# Shaping a minibinder around a tryptophan on a nucleotidyltransferase

A tryptophan, the largest of side chains, sits on one of the target's helices, with a phenylalanine and a tyrosine nearby and several aspartates around them. The target is a polymerase beta nucleotidyltransferase domain-containing protein from unclassified Candidatus Latescibacteria, possibly just one domain of it. All structures and binding outcomes here are computer predictions, not measurements.

Target sequence: MIATDDMRILLAHAKKYKLTKVILFGSSKEKTDARDIDIGIRGIAPEFFFDFGWELYRDLSKPVDVIDLSKDCLFNRLVEKDGLALYG

Starting design, a 69-residue minibinder: QEEFYFDIDDYTEEGLLAFLKKRKDEFKIKDEDYSELINILKAAKEGKISYKETQRLIFRIIRKILKLQ

Modelled complex:
Amino acid sequence: MIATDDMRILLAHAKKYKLTKVILFGSSKEKTDARDIDIGIRGIAPEFFFDFGWELYRDLSKPVDVIDLSKDCLFNRLVEKDGLALYG
Amino acid sequence: QEEFYFDIDDYTEEGLLAFLKKRKDEFKIKDEDYSELINILKAAKEGKISYKETQRLIFRIIRKILKLQ
Repeated sequence: MIATDDMRILLAHAKKYKLTKVILFGSSKEKTDARDIDIGIRGIAPEFFFDFGWELYRDLSKPVDVIDLSKDCLFNRLVEKDGLALYG
Repeated sequence: QEEFYFDIDDYTEEGLLAFLKKRKDEFKIKDEDYSELINILKAAKEGKISYKETQRLIFRIIRKILKLQ
């Protein structure tokens, strides 16, 4: 799923940005050795969203995709329904 | 999961543009490299690149720029 060091770094950034939710989804949910980390988040101020994404891209061991779950759309509802909650 | 969004919306575009403007100064990105980054965002707004591909490409280019400095 997600490596221990990547999890530690992710959660530290989530706390820094005061996120209310972090959800793992996509291929990283399905495969133990997935090539990408796909996460959805809630609670970020809009002006910091891409700063958060950049810091994860910089610091994690794999490519990371971050989506903001605040937008109400079918895809985001499926992520929240079926994803693995990591924080919040 | 190739297409997280149908297109880049105005909110996401504004946020990414603000990020790029801030990082141009912080990372001392040359004008020509900055223009390339802006062109990628323009292509995303025109629907030529998905949001996922746009963010990944921009971050990859920035990382490459920082390694060369």

The binder's first and third helices face the target's Phe50, Trp54 and Tyr57. Every replacement is made in the binder, and each mutant is built on, and compared with, the best design so far.

## 1. Would the Arg23→Met + Phe59→Leu mutant bind more weakly or more strongly than the starting design?

Result: Far more weakly, the prediction says. Arg23, in the binder's first helix, forms a salt bridge with the target's Asp51, while Phe59, in the third, lies against the target's Gly53, Trp54 and Tyr57. Methionine has no charge and leucine no ring. The mutant finds no reliable binding position, and either replacement could be responsible.

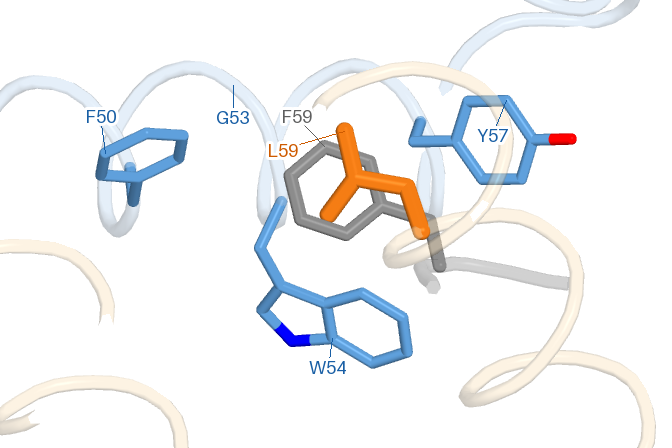
Phe59→Leu, old side chain in gray and new in orange, with the target's Phe50, Gly53, Trp54 and Tyr57 in blue. Dashes in these pictures mark polar contacts in a single prediction; the text counts only contacts that most of the models share.

## 2. Does the Gln55→Tyr + Phe59→Arg mutant hold the target more tightly?

Result: Seemingly not; its predicted grip loosens greatly. Gln55, in the binder's third helix, originally rests on the target's Phe50, but the mutant cannot be placed with confidence. Tyrosine may crowd that spot, or charged arginine may suit the aromatic surroundings of position 59 poorly.

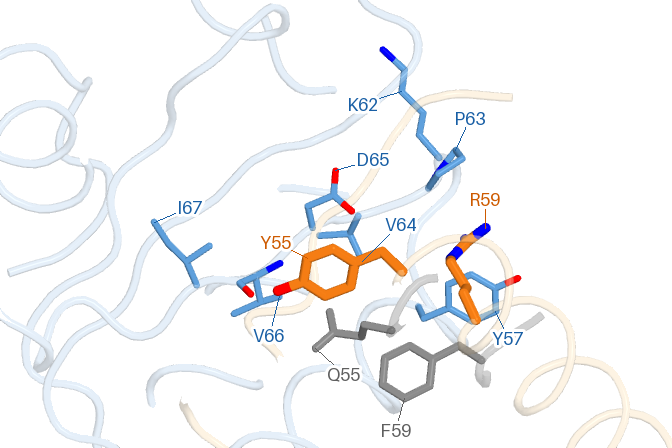
Gln55→Tyr + Phe59→Arg laid onto the earlier design's pose, with the target's Tyr57 and Lys62 through Ile67.

## 3. With Phe19→His + Ile62→Met, is binding tightened or loosened?

Result: Loosened sharply, by the look of the model. From the binder's first helix, Phe19 spans the target's Phe50, Asp51 and Trp54, and Ile62 meets Trp54 from the third. Histidine is more polar and methionine more flexible, so either might disturb this greasy contact. No dependable complex emerges.

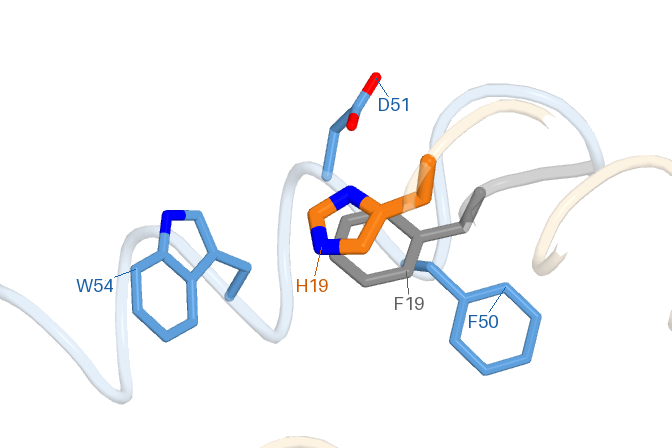
Phe19→His beside the target's Phe50, Asp51 and Trp54.

## 4. Would Phe19→Ile give a better binder?

Result: No, a far worse one is predicted. Isoleucine keeps the position hydrophobic, yet how the mutant sits on the target is again uncertain. This lone replacement suggests that it takes a broad, flat ring to reach across the target's Phe50 and Trp54.

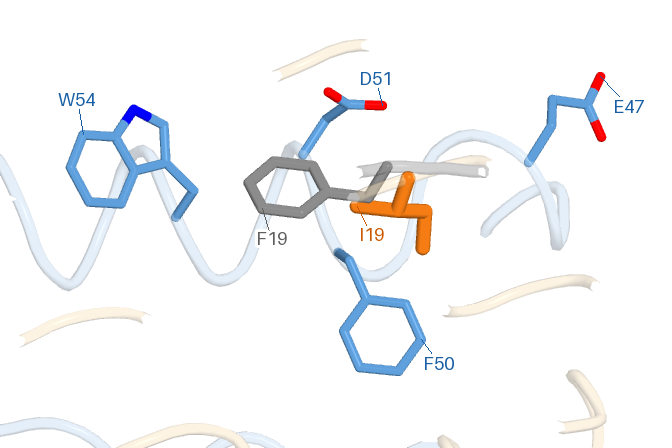
Phe19→Ile laid onto the earlier design's pose, near the target's Glu47, Phe50, Asp51 and Trp54.

## 5. What happens to binding when the binder carries Phe4→Lys + Phe59→Tyr?

Result: Predicted binding stays about level. Lys4, in the binder's N-terminal loop, gives up phenylalanine's contact with the target's Phe75. Tyr59 keeps the old ring's packing and adds hydrogen bonds to the target's backbone at Phe50 and Trp54, while the binder's Tyr11 gains one to the target's Asp68. Gains and losses may cancel, or all be minor. The starting design stays.

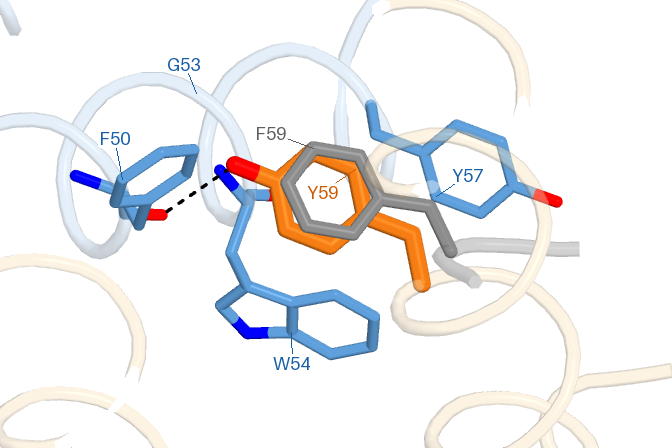
Phe59→Tyr among the target's Phe50, Gly53, Trp54 and Tyr57.

## 6. What does Gly15→Leu do to affinity?

Result: It raises predicted affinity greatly. Gly15, in the binder's first helix, only grazes the target's Phe50, whereas leucine settles against both Pro46 and Phe50. It probably fills an empty hydrophobic space, and it also suits a helix better than glycine does. This mutant becomes the best design so far.

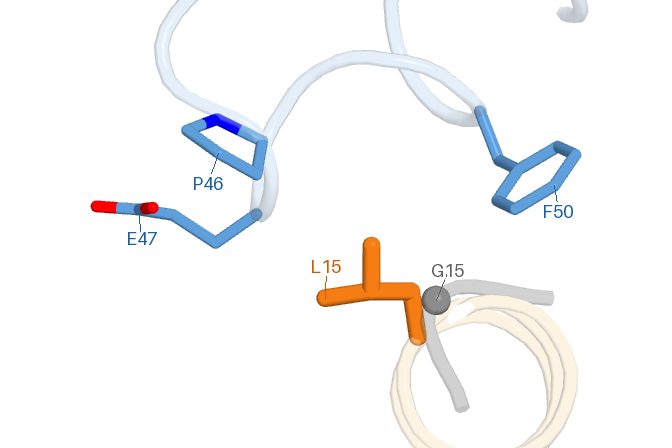
Gly15→Leu next to the target's Pro46, Glu47 and Phe50.

## 7. Would the Phe59→Tyr mutant bind more weakly or more strongly than the best design so far?

Result: Probably neither; the two are predicted to be roughly equal. Tyrosine again covers the target's Gly53, Trp54 and Tyr57 and hydrogen-bonds to the backbone of Phe50 and Trp54. Those bonds may merely repay the cost of taking a hydroxyl out of water. The replacement is not kept.

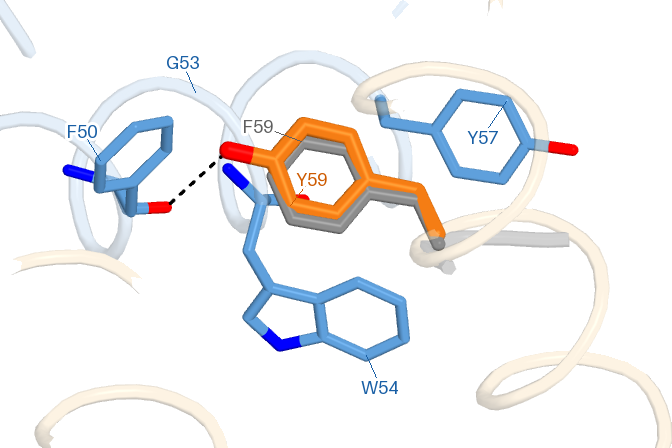
Phe59→Tyr with the target's Phe50, Gly53, Trp54 and Tyr57.

## 8. Does the Arg60→Lys mutant hold the target more tightly?

Result: Seemingly not; its modelled grip stays similar. At this position in the binder's third helix, both side chains are positive and both just brush the target's Tyr57, so little appears to be at stake. Arg60 stays.

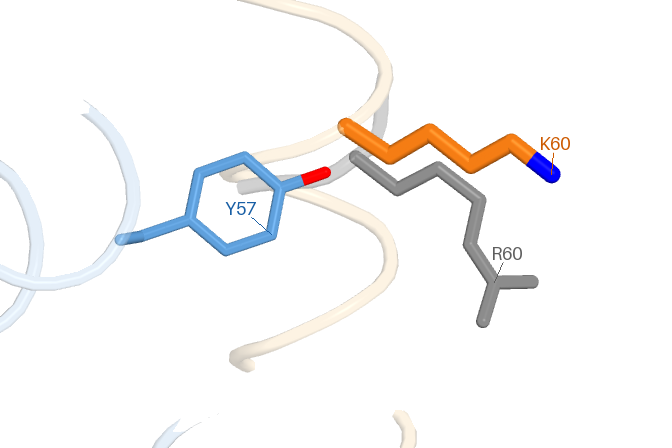
Arg60→Lys near the target's Tyr57.

## 9. With Lys52→Arg + Phe59→Tyr, is binding tightened or loosened?

Result: Tightened, going by the prediction. Lys52, in the binder's third helix, pairs with the target's Asp65. Arginine keeps that salt bridge and also reaches Asp36, its broad charged tip suiting a cluster of carboxylates. Tyr59 makes the same backbone hydrogen bonds as before. Since it changes little alone, Arg52 is the likelier source of the gain, although the two may cooperate. Both are carried forward.

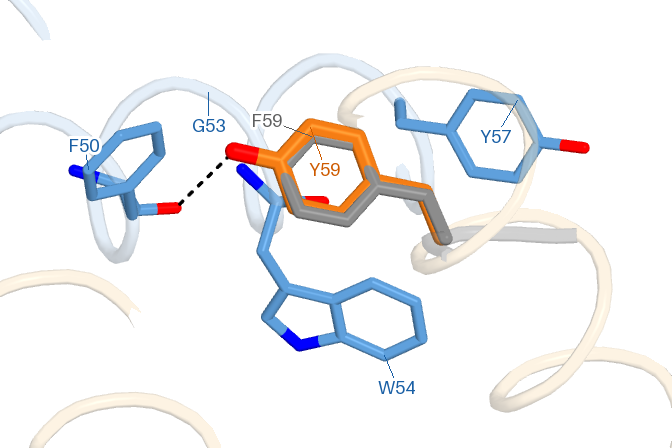
Phe59→Tyr against the target's Phe50, Gly53, Trp54 and Tyr57.

## 10. Would Tyr51→Phe + Leu57→Ala give a better binder?

Result: No, an equivalent one is expected. Both positions lie in the binder's third helix. Phe51 keeps tyrosine's contact with the target's Phe50 and adds Phe49, so the hydroxyl seems dispensable. Binder position 57 has no lasting target contact either way. The binder's Glu2 also comes to touch the target's Phe75, but neither replacement is kept.

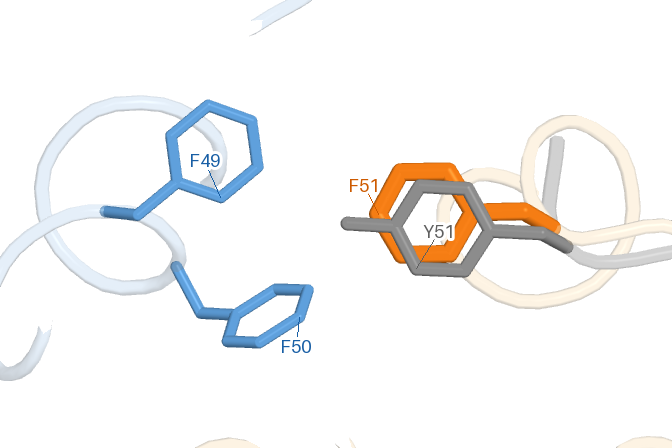
Tyr51→Phe beside the target's Phe49 and Phe50.

## 11. What happens to binding when the binder carries Phe6→Ile?

Result: Binding is predicted to hold roughly steady. Neither side chain at this loop position stays in touch with the target, which may explain the indifference. Elsewhere, the binder's Arg56 gains packing against the target's Asp65. Phe6 is retained.

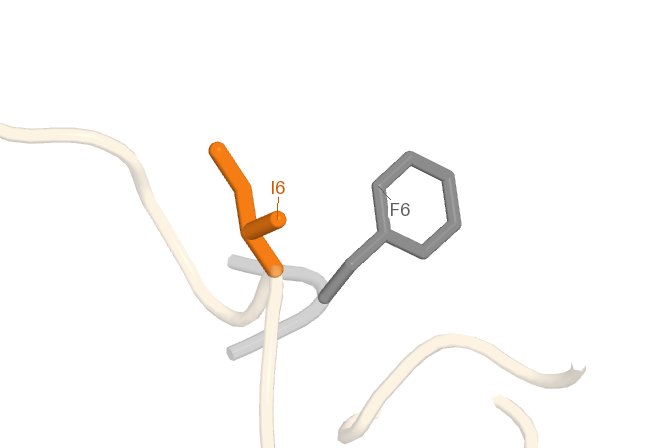
Phe6→Ile, with no target residue close enough to be drawn.

## 12. What does Phe4→Leu + Tyr11→Arg do to affinity?

Result: It raises computed affinity. Phe4 by now has no stable target contact, whereas Leu4 forms a backbone-to-backbone hydrogen bond with the target's Phe75. Arg11, in the binder's first helix, gives up tyrosine's contact with the target's Pro46.

The rest of the N-terminal loop also engages: the binder's Glu2 forms a salt bridge with the target's Arg77, Glu3 bonds backbone to backbone with Leu74, and Tyr5 leans on Phe75. This repositioning may explain the gain, but neither replacement can be credited alone. Both join the best design so far.

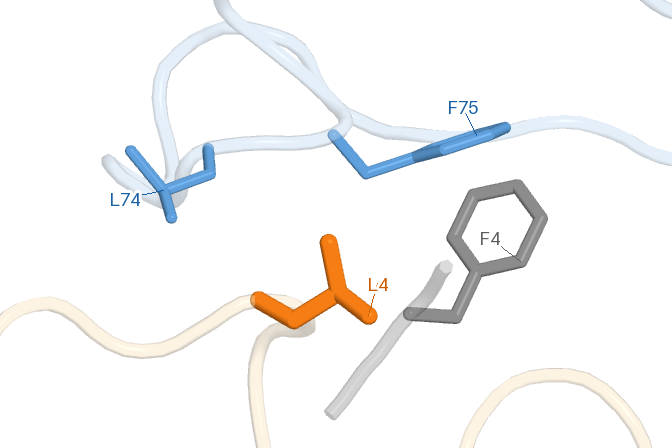
Phe4→Leu, the old binder laid onto the new pose, with the target's Leu74 and Phe75.

## 13. Would the Tyr5→Leu + Leu16→Val mutant bind more weakly or more strongly than the best design so far?

Result: More weakly, according to the model. Leu5 loses tyrosine's contact with the target's Phe75, and the loop's links to the target's Leu74, Phe75 and Arg77 go too. Val16, in the binder's first helix, still touches the target's Phe50, but is shorter than leucine and less comfortable in a helix. Either replacement could contribute, and both are dropped.

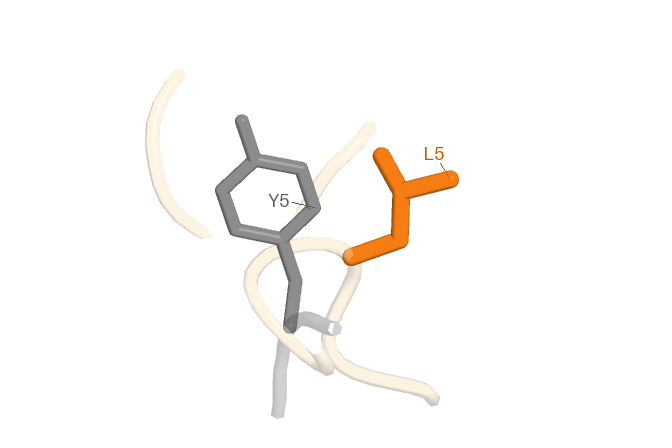
Tyr5→Leu, the old binder laid onto the new pose, with no target residue near enough to show.

## 14. Does the Ile62→Leu mutant hold the target more tightly?

Result: Seemingly not; its predicted grip loosens. Leucine still meets the target's Trp54, though its different branching may fit less well. The binder's N-terminal loop also loses its salt bridge and backbone hydrogen bonds, for reasons the contacts do not reveal. Ile62 stays.

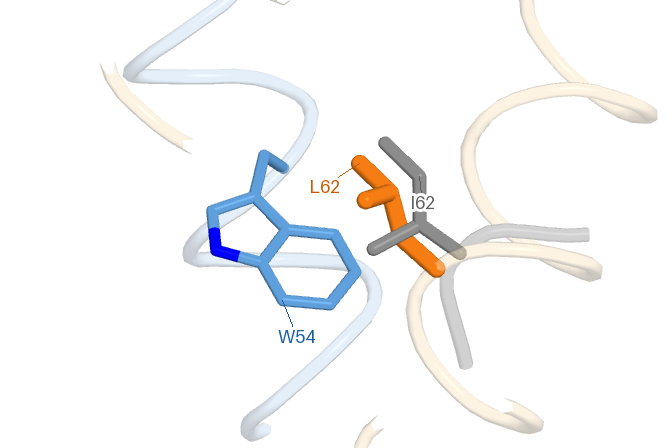
Ile62→Leu against the target's Trp54.

## 15. With Tyr51→Phe + Gln55→Lys, is binding tightened or loosened?

Result: Seemingly neither, in the prediction. Phe51 remains on the target's Phe50. Lys55 keeps glutamine's contact with Phe50 and loses the one with Phe49, but gains a salt bridge to the target's Asp65 and a hydrogen bond to the backbone of Val66. The same N-terminal links disappear here, so either lysine compensates or they count for little. Neither replacement is adopted.

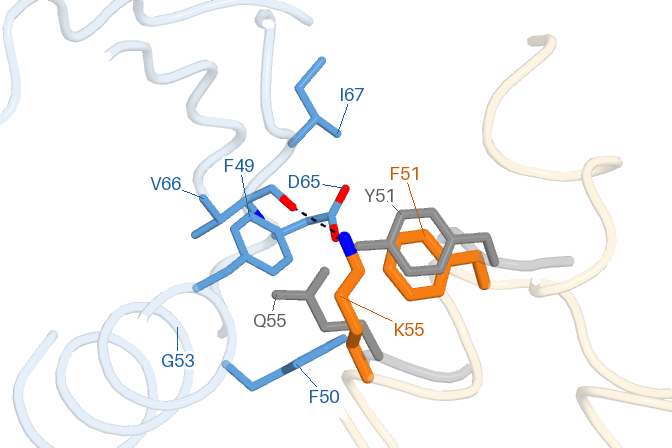
Tyr51→Phe + Gln55→Lys with the target's Phe49, Phe50, Gly53, Asp65, Val66 and Ile67.

## 16. Would Arg60→Lys + Arg63→Gln give a better binder?

Result: No, a worse one is predicted. Lys60 still only skims the target's Tyr57, and Gln63, in the same binder helix, touches the target's Trp54 and Tyr57 as arginine does. The N-terminal salt bridge and backbone bonds are lost again, though the binder's Leu4 now rests on the target's Phe75. Arg60→Lys is neutral in an earlier design, so suspicion falls on Gln63, which lacks arginine's reach and its positive charge beside the rings. Both are dropped.

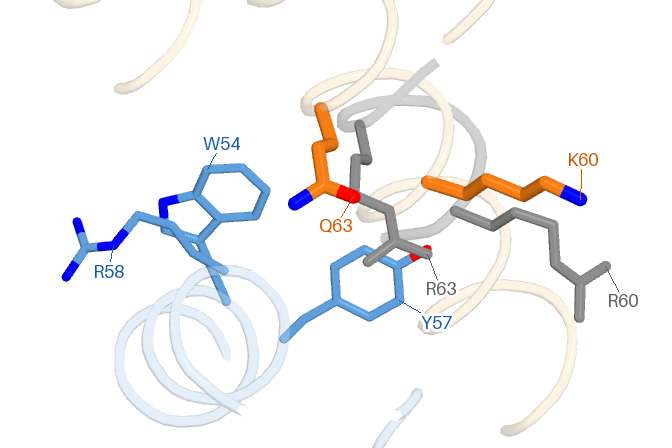
Arg60→Lys + Arg63→Gln near the target's Trp54, Tyr57 and Arg58.

## Which design comes out best?

Mutant 12 does, carrying Phe4→Leu + Tyr11→Arg + Gly15→Leu + Lys52→Arg + Phe59→Tyr. It is predicted to bind far better than the starting design, with a confidently modelled interface.

Final design: QEELYFDIDDRTEELLLAFLKKRKDEFKIKDEDYSELINILKAAKEGKISYRETQRLIYRIIRKILKLQ

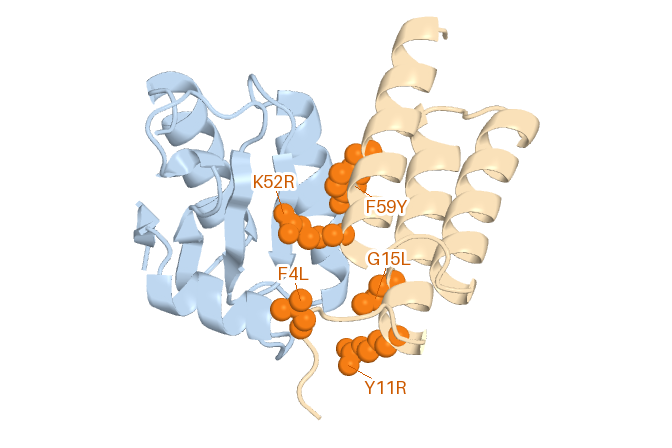
The whole final complex, target in pale blue and binder in pale orange, with side chains that differ from the start as orange spheres.

## What does this target want from a binder?

The predictions favor close hydrophobic cover for the target's Phe50 and Trp54. On the binder, that means phenylalanine at 19, leucine at 15 to reach the target's Pro46, and isoleucine at 62. Position 59 takes phenylalanine or tyrosine about equally well, while both mutants without a ring there fare far worse, though each has a second replacement.

Around this core, the predictions favor positive side chains. Arginines at binder positions 52 and 56 serve the target's Asp36, Asp38 and Asp65 between them, Lys22 and Arg23 face its Asp51, and Arg63 lies against its Trp54 and Tyr57. An N-terminal loop running along the target's Leu74, Phe75 and Arg77 may help, but those contacts come and go.

The clearest things to avoid, by these predictions, are isoleucine at binder position 19, glycine at 15 and leucine at 62. Replacing Arg63 with glutamine, or shrinking Tyr5 and Leu16 together, also looks unfavorable, whereas positions 6, 51, 57 and 60 appear to tolerate the replacements tried.